Refining an antibody Fv against an Lrp/AsnC family regulator

The target is an Lrp/AsnC family transcriptional regulator from Maritalea: MTTCVFVQLRCHPGKTYEVADAIYEREITSELYSTSGDFDLLMKIYIPDGEDVGMFINDHIVDIPGISRSLTTLTFKAF

The starting antibody Fv, numbered sequentially along each chain, is: VH: EVQLQQSGAELVKPGASVKLSCKASGYTSLEVLMHWVKQRPGRGLEWIGRINILIGFAKYNEKFKSKATLTVDKPSSTAYMQLSSLTSEDSAVYYCARKDTFPKNKSYYWGQGTTLTVSS VL: QAVVTQESALTTSPGETVTLTCRSSTGAVTRYNYANWVQEKPDHLFTGLIGGMLSRYPGVPARFSGSLIGNKAALTITGAQTEDEAIYFCALRINDENVFGGGTKLTVL

Computed backbone of the complex, before any changes:
């Protein structure tokens, strides 16, 4: 069973679309949105069984230029 | 389902430019990447670059940065590749290929190819 | 520049299991190279088989599977069929570029 997580990304000024473009190349994203508030992007990701969530996200996205901060939200139950 | 229709064969002289087109039908709201690929006999496939249809950002194989320019016309769902300063080395079949990375719509469709002949 | 290497040709028989490999000149292939496998049949008919290293595209027969074996990406055909005779290309994401291998011609006799 895969784990659903949401990742919010804060981007450097003017970099949001460049970051979004790079995320499309990471063949892991289920949904991607631009958002208002403290973060600029919201990702929905399904993590494969047996993967460390932090390592999986780090390995795929943390080195994308233009990301200043990320926040991962684990989910427990879909209604 | 998505279909990609590429423009017809081109016969051009060295030094000229050509603009190849790739029109997508079967719209999806989450369309992301259109790739361009060169095929010559005995040389396999070469990735030229890709353009994000929604955002308009292109990335290129370094070898093709001075040769190819990728653009998109969003209202018509048409991607373009312009090849400049043509030489005989540019004679090839060129493909567009649309990759959708979202799991529900995951797909990788290829166009029929456009044959370009550069002849002196 | 990075070079992606595939077997130039392989021969198999109907019902046999065959594995095609895809190696990178820059180092071990990992799942983060997002291997893609594409089938070319006569008259330039290209079909995407596997994306993201492991995932079949919709409509691709279950006999096709992608994997990471040792330091290489692999495409396995379990129970090859005569219509699987084709050229198979892999592509790896290396340094923000996509690099195709030279293609493997699979003959099914």

Every structure and every effect on binding described here comes from computation rather than experiment.

What happens when the starting design, our initial template, receives the replacement of VH lysine 59 to asparagine in CDR-H2? Predicted binding is reduced. The lysine lies against the target's Glu25 and forms a salt bridge with it. The variant cannot be placed reliably on the target, so its contacts are unknown, but a shorter, neutral side chain cannot supply that charge pairing, which is the likely cost.

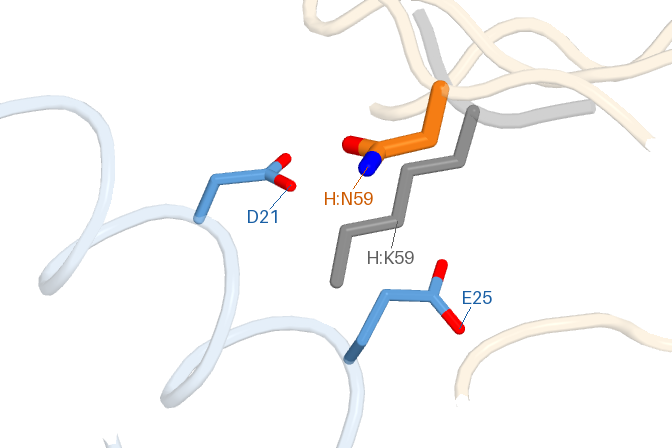
VH lysine 59 to asparagine beside Asp21 and Glu25, with the old side chain gray, the new one orange and target residues blue. In every panel, a dashed line is a polar contact in that particular model; the text counts only contacts that most of the models share.

How does the template respond to VH arginine 50 to leucine in CDR-H2, together with VL tyrosine 34 to histidine in CDR-L1? The variant is a far poorer predicted binder, with no dependable pose. VH Arg50 makes salt bridges to target Asp21 and Glu25, which leucine cannot do. VL Tyr34 rests against target Arg26, Glu27 and His60 and hydrogen-bonds to His60, a span the smaller histidine may not cover. Either replacement could be responsible.

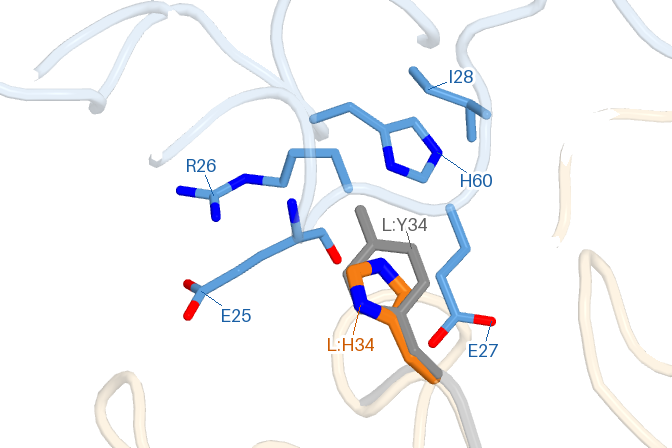
VL tyrosine 34 to histidine, laid onto the template's pose, near target Arg26, Glu27 and His60.

What about VH arginine 50 to lysine, paired with VH leucine 33 to phenylalanine in CDR-H1? This comes out far behind in the prediction, and its placement is again uncertain. Lysine keeps the charge but lacks the broad guanidinium group that lets arginine span target Asp21 and Glu25. VH Leu33 only grazes those residues and Tyr24, so a ring there might crowd the same patch. This step cannot separate the two explanations.

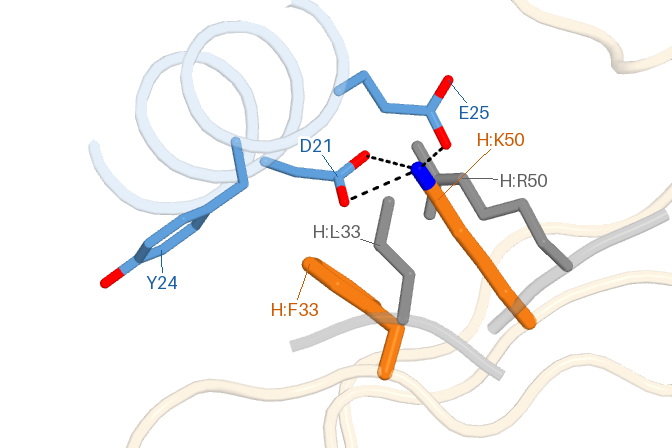
VH arginine 50 to lysine and leucine 33 to phenylalanine, with target Asp21, Tyr24 and Glu25.

Within CDR-L1, what follows from VL arginine 31 to methionine and VL tyrosine 34 to tryptophan? Predicted binding is essentially unchanged, and the template stays. VL Met31 gives up a salt bridge to target Glu51 and touches Pro48 instead. VL Trp34 still meets target Arg26 and His60, but trades Glu27 for Ile28 and loses the hydrogen bond to His60. Nearby, VL Tyr32 moves from target Asp59 to Glu51 and Phe56. Gains and losses appear to cancel.

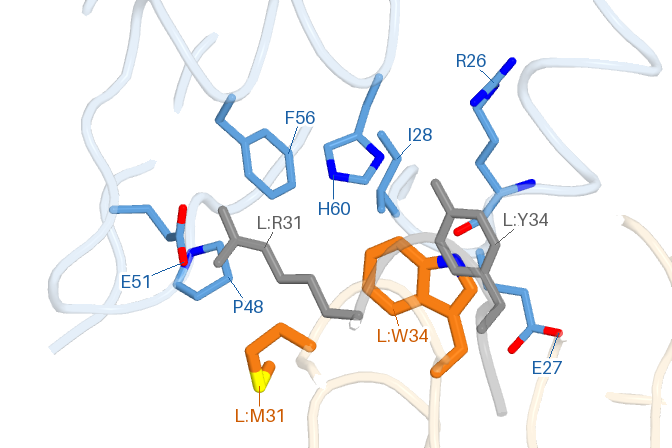
VL tyrosine 34 to tryptophan and arginine 31 to methionine, among target Arg26, Ile28, Pro48, Glu51 and His60.

In the same loop, what does VL tyrosine 32 to arginine do alone? Predicted binding is greatly improved, and this variant becomes the template. The tyrosine hydrogen-bonds to target Asp59 and lies against Asp59 and His60. The arginine stays against Asp59, bonds to its backbone and adds a salt bridge to Asp63, so a long, positive side chain seems well matched to this acidic patch. Elsewhere, VL Met53 gains contact with target Ile28 and Phe56, while VL Tyr34 and VL Asn36 let go of Glu27.

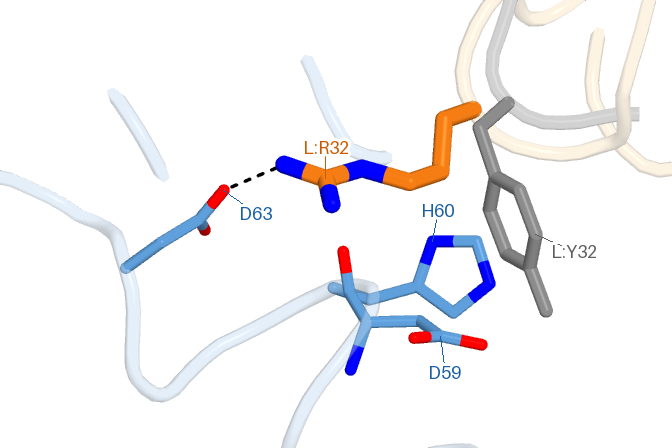
VL tyrosine 32 to arginine, with target Asp59, His60 and Asp63.

How do VH asparagine 52 to leucine in CDR-H2 and VH lysine 106 to tyrosine in CDR-H3 fare? They come out behind in the prediction. VH Leu52 touches target Ala20 and Tyr24 but cannot keep the asparagine's hydrogen bond to Asp21. VH Tyr106 reaches target Tyr24, Glu27 and Thr29, where the lysine has no lasting contact. However, the salt bridge from VH Lys59 to Glu25 disappears, and the lost polar pairings may outweigh the added packing.

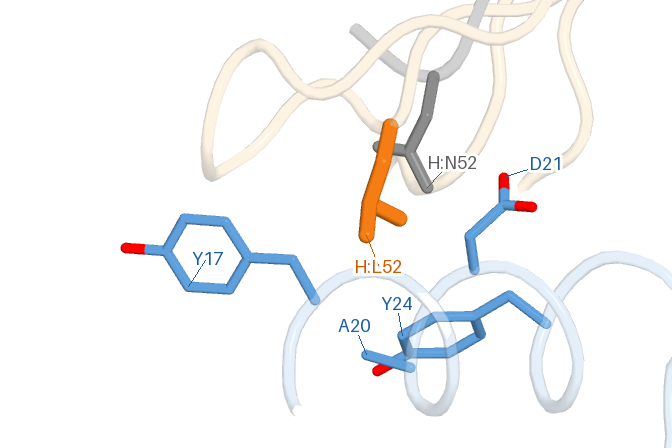
VH asparagine 52 to leucine, near target Ala20, Asp21 and Tyr24.

What is the effect of VH leucine 33 to isoleucine with VH proline 103 to leucine in CDR-H3? The result is a poorer predicted binder. VH Leu103 keeps the proline's contact with target Ser30 and adds Ile28, Tyr46 and a backbone hydrogen bond to Thr29. Yet VH Leu33, which in this template sits against target Tyr24 and Glu25, gives way to an isoleucine that hardly reaches the surface. That loss, or the loss of proline's rigidity, could explain the result.

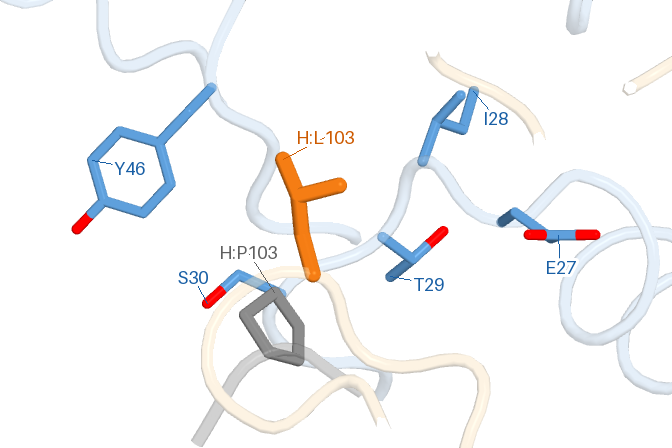
VH proline 103 to leucine, with target Ile28, Thr29, Ser30 and Tyr46.

And VH proline 103 to phenylalanine, alongside VL glycine 51 to aspartate in the framework? Predicted binding is reduced. The ring contacts target Tyr46 in place of Ser30. VL position 51 only skims target Glu27 before and after, but aspartate brings a negative charge near that acid. Both the departure from Ser30 and charge repulsion are plausible costs.

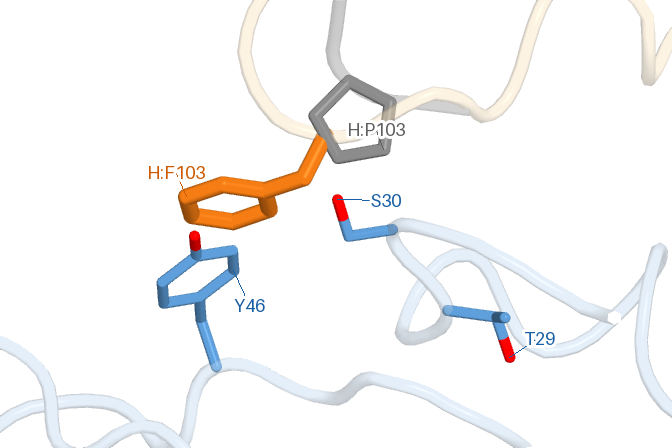
VH proline 103 to phenylalanine, with target Thr29, Ser30 and Tyr46.

Where does VH asparagine 52 to serine lead when combined with VL tyrosine 34 to phenylalanine? It lands far behind in the prediction. Serine loses the hydrogen bond to target Asp21 and the contact with Tyr24. Phenylalanine stays against target Arg26 and His60 but has no hydroxyl to bond with His60. The backbone bond from VL Gly52 to Glu27 also goes, although VL Tyr57 picks up that acid. Lost hydrogen bonds probably matter, though the earlier tryptophan variant gives up the His60 bond at no net cost.

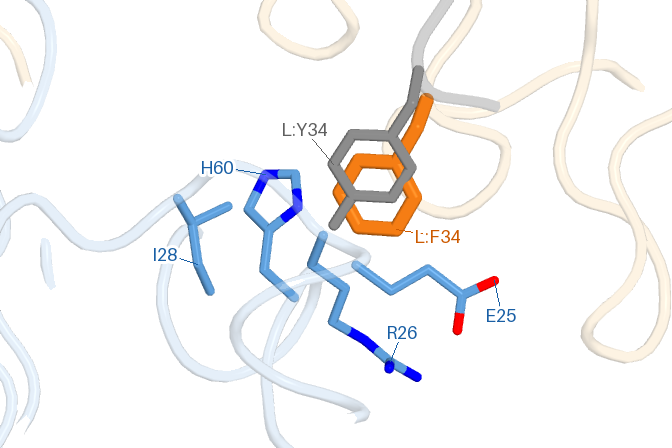
VL tyrosine 34 to phenylalanine, near target Arg26, Ile28 and His60.

What comes of two replacements in CDR-H2, VH isoleucine 55 to leucine and VH phenylalanine 57 to isoleucine? This is a better predicted binder, and both pass into the template. VH Leu55 covers the same target residues as before, Tyr17, Ala20 and Asp21, while VH Ile57 keeps Tyr17 and Asp21 and drops Glu18. Further away, VL Arg31 gains a salt bridge to target Asp59. The pair may fit the helix more comfortably, but the local contacts alone do not explain the gain.

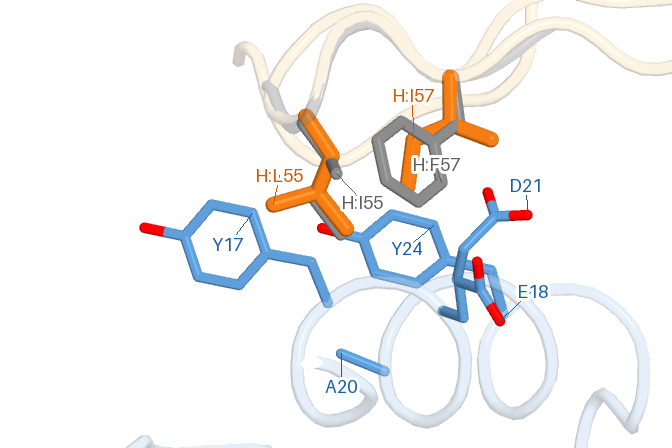
VH isoleucine 55 to leucine and phenylalanine 57 to isoleucine, with target Tyr17, Glu18, Ala20 and Asp21.

How does VL glycine 51 to arginine compare with this template? It comes out behind in the prediction. Despite its opposite charge, the arginine forms no salt bridge with target Glu27 and, like glycine, scarcely meets it. Meanwhile VH Thr101 loses its contact with Glu27 and its hydrogen bond to the backbone of target Tyr24. A large, charged side chain at this framework position may disturb the neighbouring loops.

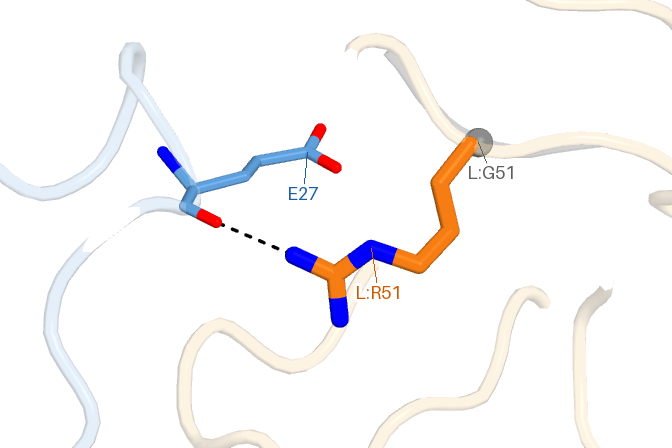
VL glycine 51 to arginine, with target Glu27.

What if the only replacement is VH leucine 55 to glutamine? Predicted binding is sharply reduced. Glutamine retains target Tyr17 but leaves Ala20 and Asp21. Other contacts shift too, with VH Asn52 parting from target Tyr24 and VH Phe102 from Leu32. Because this step isolates one position, it is good evidence that the surface around Tyr17 and Ala20 prefers a nonpolar partner to an amide.

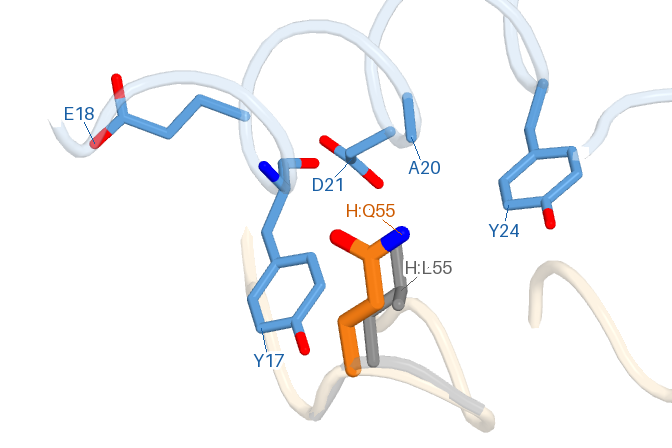
VH leucine 55 to glutamine, beside target Tyr17, Ala20 and Asp21.

What about VH leucine 55 to methionine, with VH threonine 101 to tyrosine in CDR-H3? The pair gives a much poorer predicted binder. Methionine touches target Tyr17, Asp21 and Tyr24 but misses Ala20. VH Tyr101 leans on Tyr24, giving up the threonine's hydrogen bond to that residue's backbone and its contact with Glu27. VH Leu33 and VH Asn52 both lose Tyr24, which suggests that the new side chains displace existing packing.

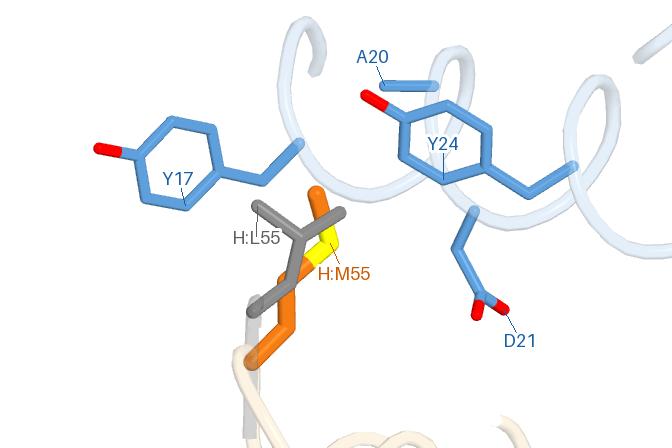
VH leucine 55 to methionine, beside target Tyr17, Ala20, Asp21 and Tyr24.

How does VH isoleucine 57 to asparagine turn out? Predicted binding is reduced. Asparagine remains against target Asp21 but no longer reaches Tyr17, and VH Phe102 loses target Leu32. Both phenylalanine and isoleucine contact Tyr17 from here, so the position probably needs a hydrophobic side chain to cover that ring.

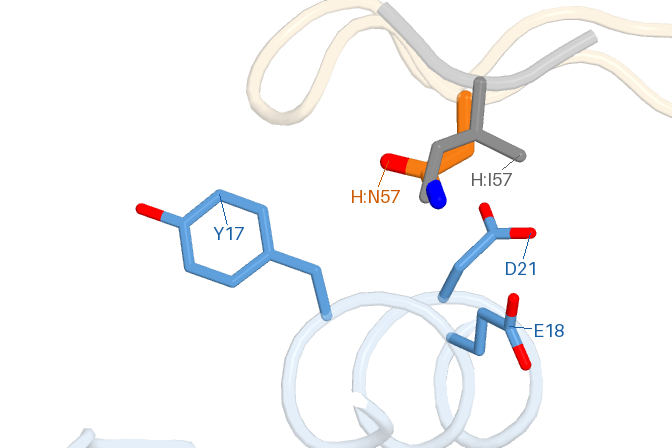
VH isoleucine 57 to asparagine, with target Tyr17, Glu18 and Asp21.

What results from VL glycine 52 to arginine in CDR-L2 and VL arginine 93 to asparagine in CDR-L3? The variant falls behind in the prediction. VL Arg52 keeps the backbone hydrogen bond to target Glu27 and takes over the salt bridge to Glu25, which VL Asn93 only brushes. However, VH Arg50 loses its packing against Glu25, and VL Met53 its packing against Glu27. Supplying the charge from another loop may come at the expense of fit.

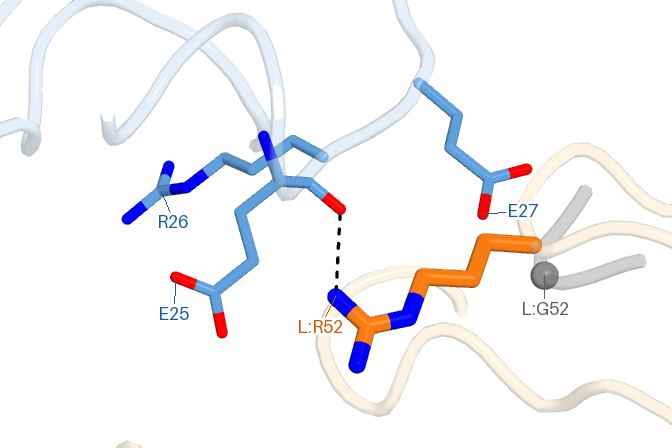
VL glycine 52 to arginine, near target Glu25, Arg26 and Glu27.

How about VH proline 103 to alanine together with VL arginine 93 to phenylalanine? Predicted binding is improved, and the template takes both. VH Ala103 sits against target Ser30, whereas the proline has by now shifted to Thr29. VL Phe93 exchanges the salt bridge to target Glu25 for packing and removes a positive charge beside Arg26. VL Arg32 settles against Arg26 and His60, bringing a like charge close again, and VL Arg31 loses its bridge to Asp59. Better packing may decide this mixed exchange, but neither replacement can be credited alone.

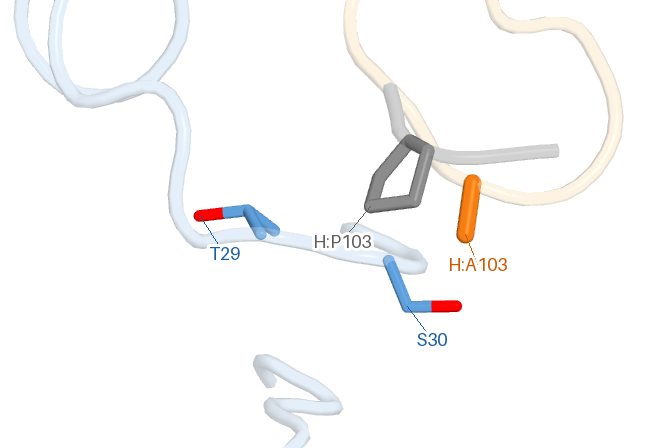
VH proline 103 to alanine, with target Thr29 and Ser30.

What do VH valine 32 to leucine in CDR-H1 and VL glycine 51 to asparagine bring? Predicted binding is about the same, so neither is kept. Before and after, the VH residue only grazes target Tyr24 and the VL residue only grazes Glu27. VH Ala103 gains a backbone hydrogen bond to target Ser30 while VH Thr101 loses Glu27, apparently an even trade.

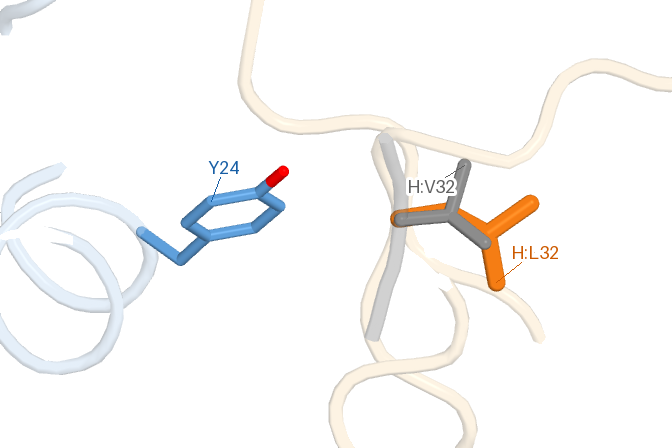
VH valine 32 to leucine, with target Tyr24.

What happens with VH leucine 55 to tryptophan and VH phenylalanine 102 to alanine in CDR-H3? Predicted binding is greatly reduced. Tryptophan keeps target Tyr17 and Ala20 and swaps Asp21 for Tyr24. VH Phe102 lies across target Tyr24, Thr29 and Leu32, whereas alanine hardly reaches the target. Removing that ring probably leaves a gap, though the bulk of tryptophan may also contribute.

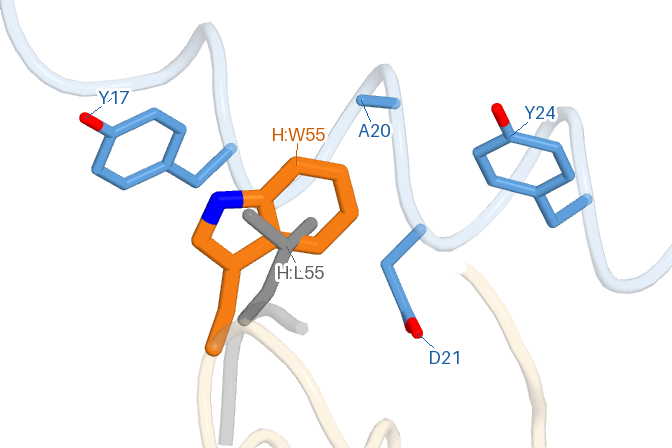
VH leucine 55 to tryptophan, beside target Tyr17, Ala20, Asp21 and Tyr24.

The best design overall carries VH Leu55, Ile57 and Ala103 with VL Arg32 and Phe93. It is a far better predicted binder than the start, and its interface is modelled with confidence. Its sequence is: VH: EVQLQQSGAELVKPGASVKLSCKASGYTSLEVLMHWVKQRPGRGLEWIGRINILLGIAKYNEKFKSKATLTVDKPSSTAYMQLSSLTSEDSAVYYCARKDTFAKNKSYYWGQGTTLTVSS VL: QAVVTQESALTTSPGETVTLTCRSSTGAVTRRNYANWVQEKPDHLFTGLIGGMLSRYPGVPARFSGSLIGNKAALTITGAQTEDEAIYFCALFINDENVFGGGTKLTVL

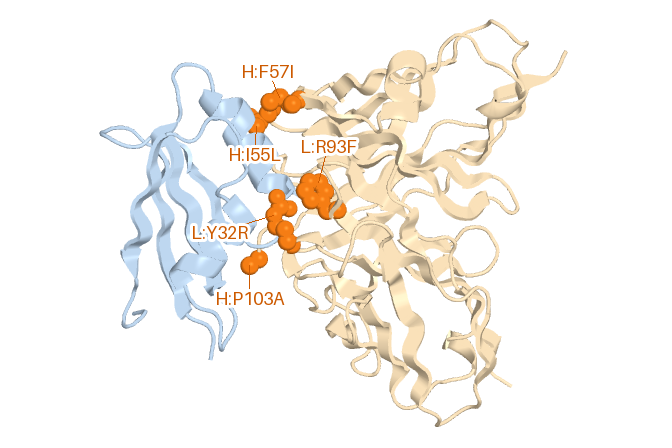
The whole final complex, with the target pale blue, the binder pale orange and side chains that differ from the start as orange spheres.

Against this largely acidic site, the predictions favor positive side chains placed where they can reach a carboxylate. VH Arg50 pairs with target Asp21 and Glu25, VH Lys59 with Glu25, VH Lys99 with Glu27, and VL Arg31 with Glu51. VL Arg32, reaching Asp63, is the clearest single gain. Charge alone is not enough, however: arginine at VL 51 finds no partner, and the best design has phenylalanine in place of a salt-bridging arginine at VL 93.

Around those charges, the predictions favor close nonpolar packing and preserved hydrogen bonds. That means branched aliphatic side chains at VH 55 and 57 over the target helix bearing Tyr17, an aromatic ring at VH 102 against Tyr24, Thr29 and Leu32, and probably a small residue at VH 103. It also means keeping VH Asn52 bonded to target Asp21, VL Tyr34 to His60 and the VL Gly52 backbone to Glu27, although much of this evidence comes from paired replacements. The choices they disfavor are polar amides at VH 55, 57 or 59, charged residues at VL 51, and larger CDR-H3 side chains when their new contacts come with the loss of established ones.